# Designing a minibinder against a Streptomyces serine/threonine protein kinase

The site on this target, a serine/threonine protein kinase from an unclassified Streptomyces, poses a mixed chemical problem. Its strands offer backbone groups for hydrogen bonding, while aromatic and aliphatic side chains lie among acids and amides. A binder has to accommodate oily and polar surfaces together.

The target sequence, which may be a single domain of the protein: MRLRRPASTAAAAVAIAAATALAASPAHAAEQWITFSYESPSGGWGYSTVTTGTSLKQLTCDQGTPDGLRTVSHLTMPNGNVHTLHASQGSGKCIDGSYSPMRGTYTLRVCLRNGAYGTDRHCDQNTFQY

The starting minibinder, 63 residues long: QKLTYSVEIEIGDTLYIGSFKPKRVRVRFIGDPEPKIVDLEPGKQYRISQPEKDEPVEIEVLN

Backbone model:
């Protein structure tokens, strides 16, 4: 007898797919993107993260040697809106913001700045898809 | 330049380190004697996922 394997044997995979669906009920694991500024000549630096969840969380933290610079992050959303946070409370201090998530391309940029209106310096960035 | 940051990664979570310039980082789970040195390429992500135990990962920027 020719072994004409009916697709019905593969149709038993329907029950396997149902069992897989039963086992594949994961909570979304959080994803996080991080980038760091470069260090100033005086040893100050900072970092910023974006973390997924019910909302997107943007965290910005000043770090390193206290040098009078603040850490500034710019989160560019897929629609072009930019959220800017200033970590200006001293080294080791952070500030955060929360936003509605959207799919698309993000750019998270982190810099050091002298005062609220200074020029961004020592910048780096993390461009990512969500 | 040498910058060190520790982050806690919960089991099931993923961390992505990115840069738009060449950047070298050292990644170490605290308590692990074998750190990994990674050269980040512009626009690429280095993925760190779920350690075998709940402990901080240390990220050290080497340049």
């Amino acid at each position: 007898m020719r072994l004409r394997r009916p697709a019905s044997t593969a149709a038993a995979a329907v029950a396997i797919a149902a069992a897989t669906a039963l086992a594949a009920s994961p909570a979304h694991a959080a994803e996080q993107w991080i980038t760091f500024s470069y260090e100033s000549p005086s040893g100050g630096w900072g970092y910023s993260t974006v973390t997924t969840g019910t909302s997107l969380k943007q965290l910005t933290c000043d770090q390193g040697t206290p040098d009078g610079l603040r850490t500034v992050s710019h989160l560019t959303m897929p629609n072009g809106n930019v959220h800017t946070l200033h970590a200006s409370q001293g080294s080791g201090k952070c500030i955060d913001g929360s936003y509605s998530p959207m799919r698309g391309t993000y750019t998270l940029r982190v810099c050091l700045r002298n005062g609220a209106y200074g020029t961004d310096r020592h910048c780096d960035q993390n461009t990512f898809q969500y | 330049q040498k910058l060190t940051y520790s982050v806690e990664i919960e089991i099931g979570d993923t961390l992505y380190i990115g840069s738009f310039k060449p950047k070298r980082v050292r990644v170490r789970f605290i308590g692990d004697p074998e750190p990994k040195i990674v050269d980040l390429e512009p626009g690429k992500q280095y993925r760190i996922s779920q350690p075998e135990k709940d402990e901080p990962v240390e990220i050290e920027v080497l340049n």

The binder's second strand pairs with the target's backbone from A30 to I34, and neighbouring strands and loops reach the surrounding surface. All structures and binding effects here are a prediction model's estimates, plausible perhaps, but never measured. Each mutant is made from and compared with the baseline, the best design so far.

1. Problem: What does L15→K do in the binder's second strand? Solution: The mutant is predicted to bind much more weakly and is set aside. Leucine rests against target Q32 and I34, where a charged side chain may be hard to accommodate. The mutant cannot be placed reliably on the target, so its contacts are unknown.

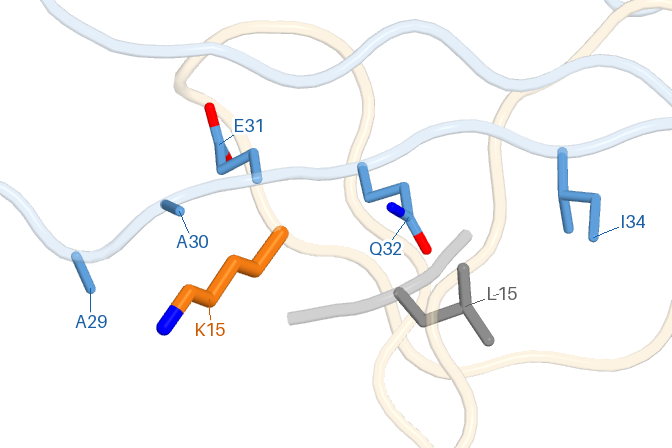
L15→K is overlaid on the baseline pose, with the old side chain gray, the new one orange and target residues, including Q32 and I34, blue. Only one of the repeated predictions is pictured each time, with dashes for its possible hydrogen bonds; the discussion ignores those that don't recur across predictions.

2. Problem: How do the loop mutations Q1→L and F20→V fare together? Solution: Predicted binding is about the same, and the baseline stays. Leucine touches target E39 as glutamine does. At binder position 20, valine keeps the backbone hydrogen bond to target D124 and the packing against Q125, but loses backbone pairing with Q125.

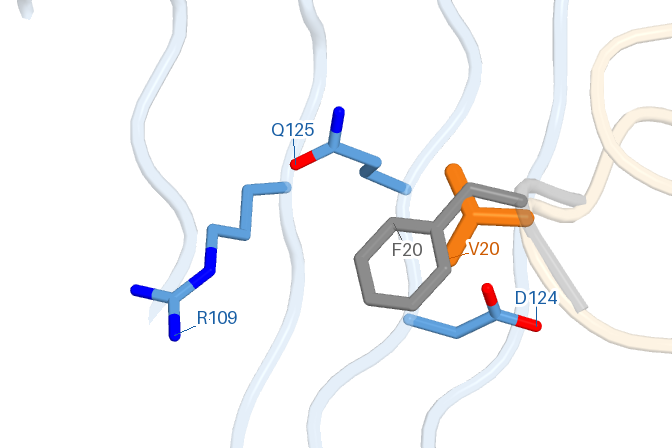
F20→V is shown beside target R109, D124 and Q125.

3. Problem: What follows from Y16→F in the second strand, combined with Q45→R in a loop? Solution: The pair is predicted to bind far more weakly and is dropped. In the baseline, binder Y16 hydrogen bonds to target E31 and lies against W33, while binder Q45 bonds to target N126 and the T127 backbone. Losing the hydroxyl or replacing the amide with a long cation could each matter, but the mutant has no trustworthy pose and neither mutation is isolated.

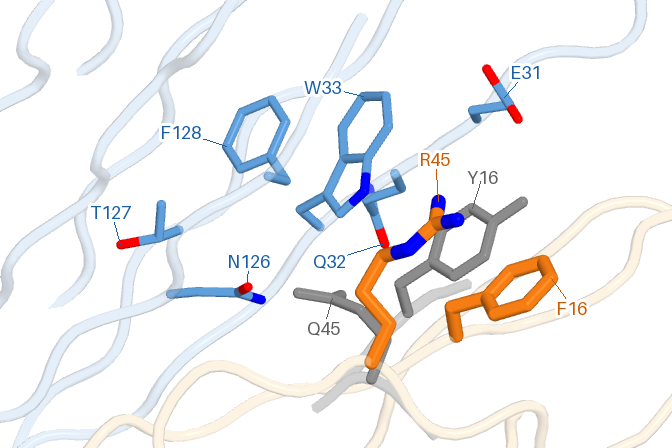
Y16→F and Q45→R are overlaid on the baseline pose near target E31, W33, N126 and T127.

4. Problem: Does L3→E in the binder's first strand change anything? Solution: Predicted binding is essentially unchanged, so leucine stays. Leucine contacts target E39 and W45. Glutamate still reaches W45 but brings its negative charge near E39, and an accompanying shift in pose may soften that repulsion.

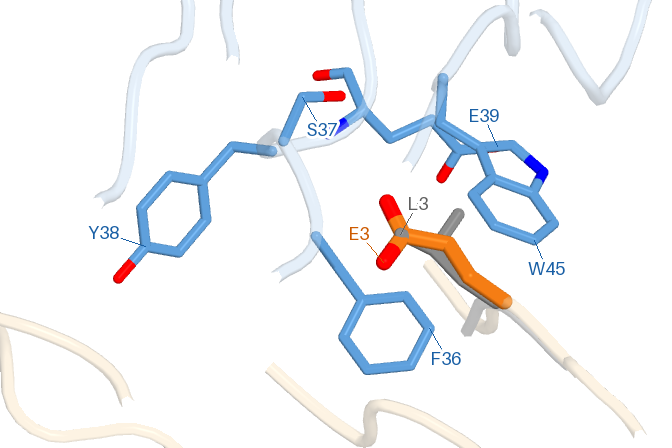
Binder L3→E appears with target S37, E39 and W45.

5. Problem: What comes of I59→L in the binder's sixth strand? Solution: This mutant is predicted to bind more weakly and is not kept. Isoleucine sits against the ring of target F36, whereas leucine only grazes it. The side chains are isomers, so the position of the branch probably decides the fit.

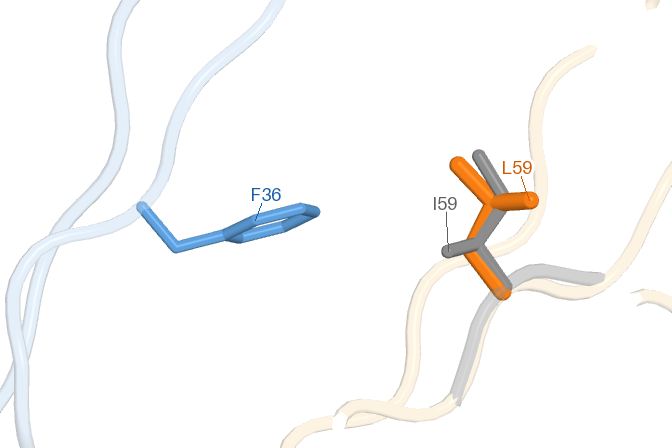
I59→L is shown at target F36, with the old binder overlaid on the new pose.

6. Problem: How does the binder respond to the loop mutation F20→S? Solution: It is predicted to bind more tightly, and this mutant becomes the baseline. The pose shifts, with the backbone hydrogen bonds to target D124 and Q125 preserved. Serine gives up packing against Q125 but bonds to D124 through its side chain, suggesting that a donor suits this acidic spot better than phenylalanine or valine.

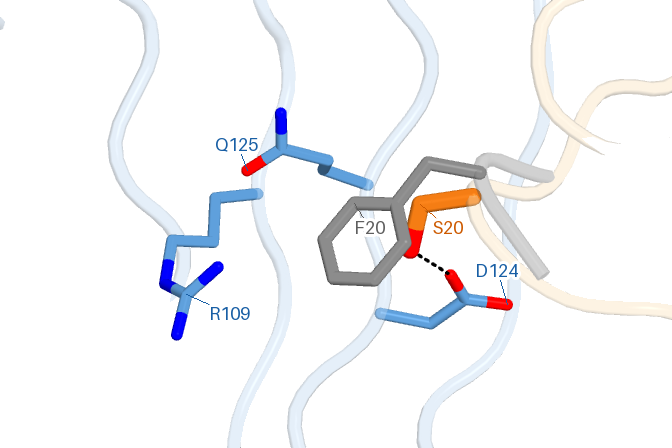
F20→S is drawn with target R109, D124 and Q125.

7. Problem: What happens when L15→M accompanies S20→D? Solution: The mutant is predicted to bind more weakly, so neither mutation stays. Methionine keeps leucine's contacts with target Q32 and I34, but aspartate replaces serine's side-chain bond to target D124 with a nearby like charge. As the pose moves, binder K21 trades target Y38 for the C123 backbone, among other rearrangements. Repulsion is a likely cause, though methionine may contribute.

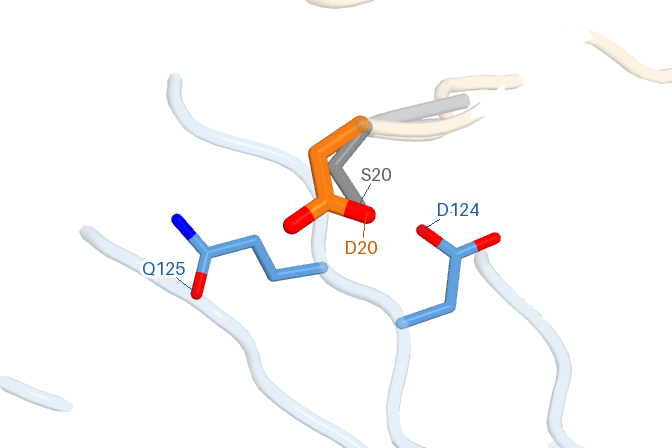
S20→D is shown next to target D124 and Q125.

8. Problem: What does L15→K do now that the binder carries S20? Solution: Again it is predicted to bind much more weakly, and leucine remains. Lysine touches target Q32 but not I34, and in the altered pose binder G18 loses its backbone hydrogen bonds to target I34 and T35. The charge appears to unsettle the pairing farther along the strand.

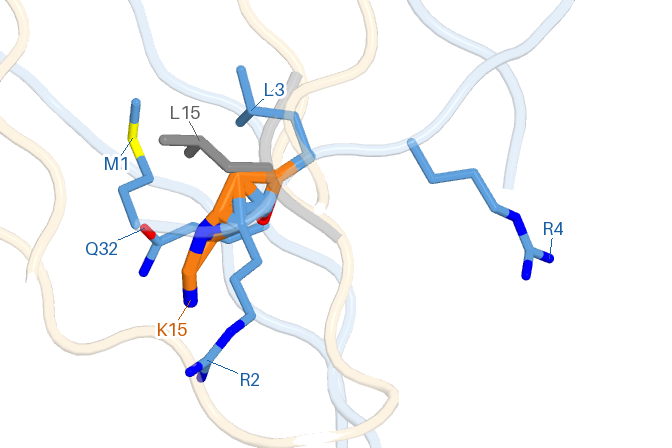
L15→K appears with target M1, R2, L3, R4 and Q32, with the old binder overlaid on the new pose.

9. Problem: How does Q45→F affect the binder? Solution: The mutant is predicted to bind far more weakly and is discarded. Glutamine's hydrogen bonds to target N126 and the T127 backbone give way to packing against W33, N126 and F128. The binder moves, and its G18 loses the bond to target T35. Aromatic contact apparently cannot repay the lost polar interactions.

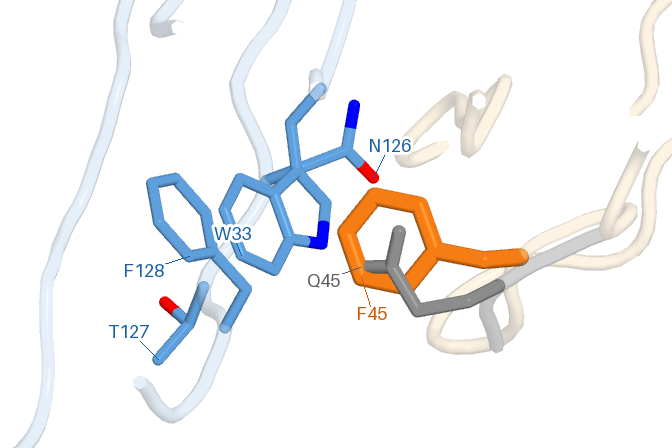
Q45→F is drawn among target W33, N126, T127 and F128.

10. Problem: What is the effect of S19→V, in the loop after the binder's second strand? Solution: Predicted binding holds about level, and serine is retained. Its hydrogen bond to target D124 becomes simple packing with valine as the pose adjusts. That bond seems replaceable.

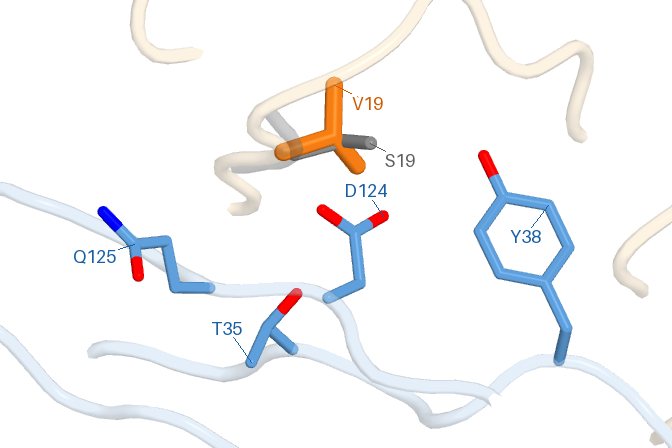
S19→V is shown with target T35, Y38, D124 and Q125.

11. Problem: What do D13→M and Q45→S do together? Solution: The combination is predicted to bind more weakly and is left behind. In a shifted pose, methionine lies against target A30 and Q32 but lacks aspartate's hydrogen bond to the A30 backbone. Serine keeps the bond to target N126 and misses the T127 backbone. Either loss could be responsible.

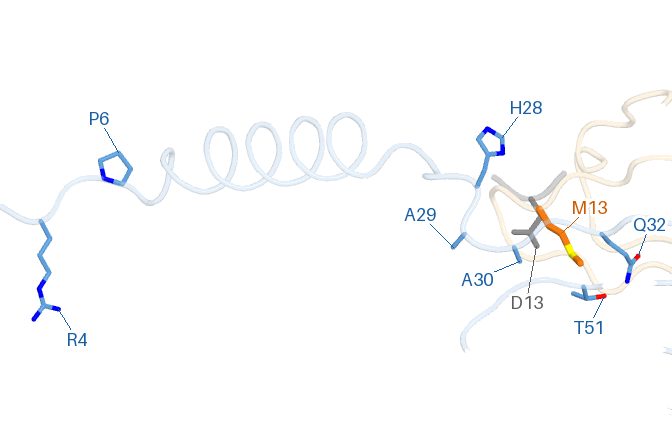
D13→M appears near target H28, A29, A30 and Q32.

12. Problem: How does Q1→E fare alongside Q45→F? Solution: This mutant is predicted to bind much more weakly, and the baseline stands. Binder Q1, which now touches target S37, Y38 and E39, gives way to a glutamate with no lasting contact. Phenylalanine again trades hydrogen bonds for packing, and binder G18 moves from target I34 and T35 to N126. Since Q45→F alone causes a large predicted loss, the share of Q1→E is unclear.

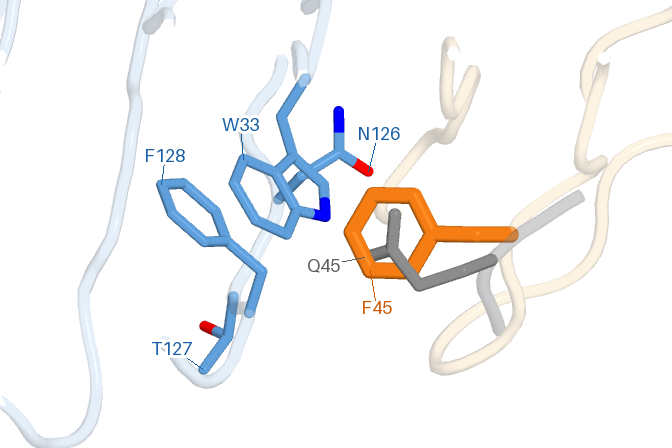
Q45→F is shown beside target W33, N126, T127 and F128.

13. Problem: Does shortening a binder loop side chain with E10→D matter? Solution: The mutant is predicted to bind about as tightly as before and is not adopted. Glutamate only brushes target R4, P6 and A7, and aspartate finds no stable partner in the shifted pose. There is probably little here to lose.

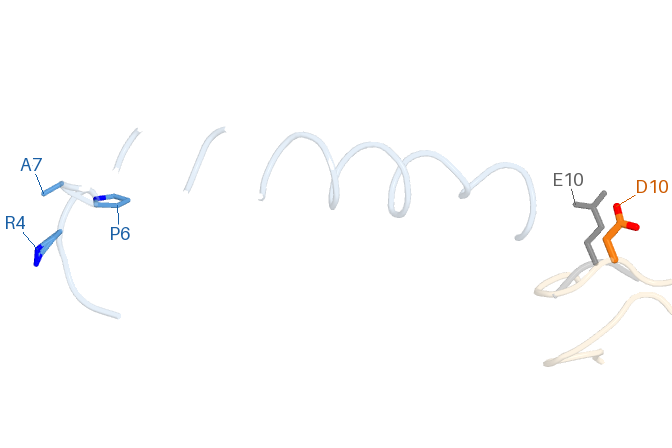
E10→D is drawn with target R4, P6 and A7.

14. Problem: What happens when G18→M adds a side chain to the binder's second strand? Solution: The design is predicted to bind far more weakly, so glycine stays. Methionine keeps backbone pairing with target I34 and presses against W33, N126 and F128, but the bond to T35 disappears. Binder S19, S20 and Q45 lose bonds to target D124, Q125 and N126 respectively, although S19 and S20 gain backbone bonds to N126. The added bulk seems to displace the polar network.

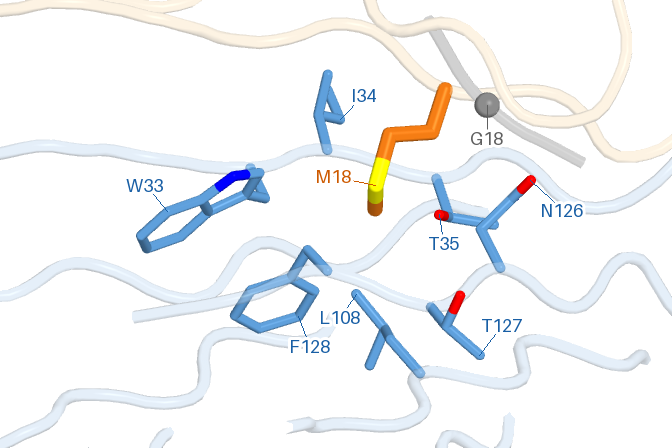
G18→M appears among target W33, I34, T35, N126 and F128.

15. Problem: What does Y5→W do in the binder's first strand? Solution: With tryptophan the binder is predicted to bind more weakly, and tyrosine is kept. Tyrosine hydrogen bonds to target Q32 and rests on I34 and Y47. Tryptophan keeps that packing, adds F36 and bonds to Y47 in place of Q32. The missing Q32 bond or the shift in pose may outweigh the new contacts.

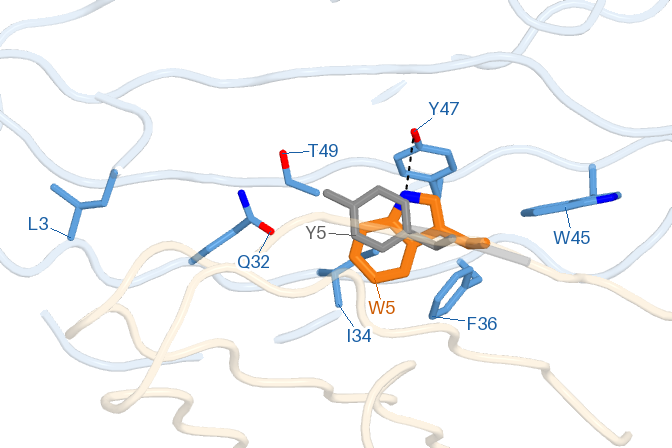
Y5→W is shown with target Q32, I34, F36 and Y47.

16. Problem: What results from pairing T14→S with Q45→N? Solution: The mutant is predicted to bind more tightly, and both mutations enter the baseline. Serine preserves backbone pairing with target A30 and Q32, and asparagine preserves the bonds to target N126 and the T127 backbone. The pose shifts, but these unchanged contacts do not explain the gain, and neither mutation can be credited alone.

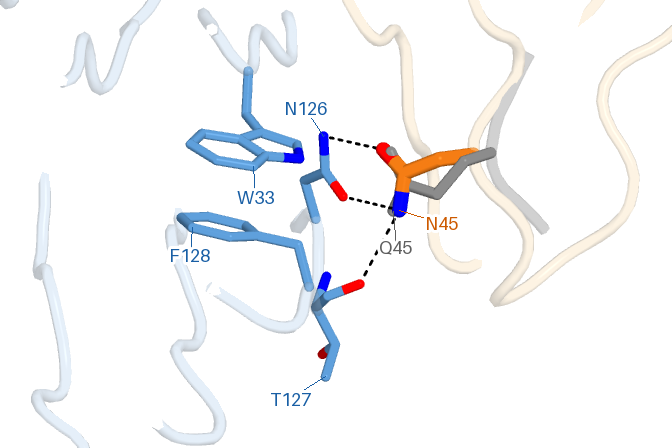
Q45→N is drawn beside target W33, N126, T127 and F128.

17. Problem: How does L3→K play out in the binder's first strand? Solution: The result is predicted to bind more tightly and becomes the baseline. Lysine retains leucine's contacts with target E39 and W45 and adds a hydrogen bond to the S37 backbone. Its hydrocarbon stem probably stands in for leucine, while its amine supplies a donor that leucine and glutamate lack.

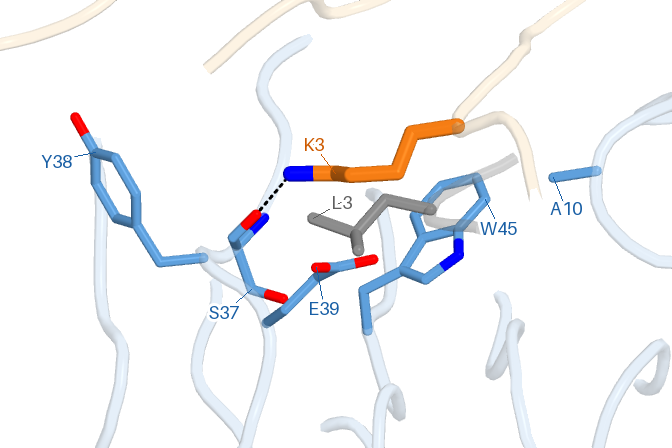
Binder L3→K appears with target S37, Y38, E39 and W45.

18. Problem: What does the neighbouring charge reversal K2→D do? Solution: The mutant is predicted to bind more weakly, so lysine remains. Either residue only skims target W45, yet with aspartate, binder K3 loses its bond to target S37 and binder Y5 loses contact with target T49. The effect looks indirect, perhaps because the new acid disturbs the adjacent lysine.

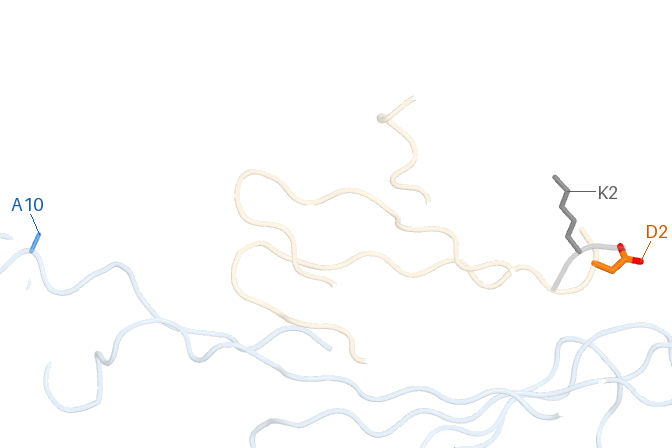
K2→D is shown with target A10.

The best design carries L3→K, T14→S, F20→S and Q45→N. Its interface is modelled with confidence, and it is predicted to bind much more tightly than the starting design.

Its sequence: QKKTYSVEIEIGDSLYIGSSKPKRVRVRFIGDPEPKIVDLEPGKNYRISQPEKDEPVEIEVLN

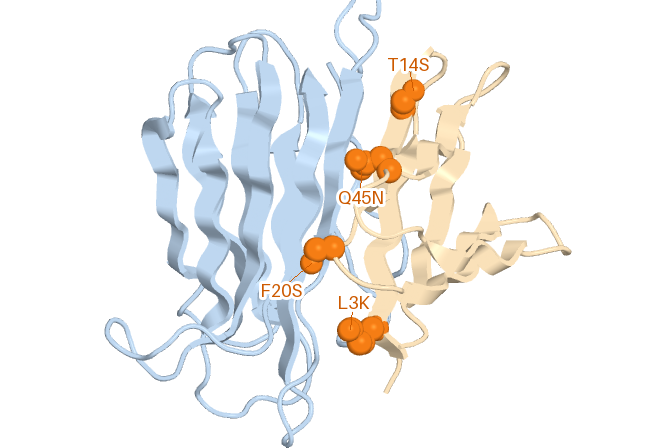
The whole final complex shows the target in pale blue and the binder in pale orange, with side chains that differ from the start as orange spheres.

The predictions favor a binder whose strand, at positions 14, 16 and 18, pairs with the backbone of target A30, Q32 and I34. Along it they favor leucine at 15 and glycine at 18, with Y16 lying against target E31 and W33. Beside it, binder Y5, I17, I59 and V61 cover the oily patch of target I34, F36 and Y47. Shape appears to matter there, with tyrosine preferred to tryptophan at 5 and isoleucine to leucine at 59.

Around this core, the predictions favor well-placed hydrogen bonding groups: lysine at binder position 3 for the target S37 backbone, serine at 20 for target D124, and an amide at 45 for target N126 and T127. Binder K23 also forms a salt bridge with target D124, though no mutant tests it. Binder positions 10 and 19 tolerate the substitutions tried. The changes to avoid, by these predictions, are lysine at 15, bulk at 18, phenylalanine at 45, and an acid at 2 or, less certainly, at 20.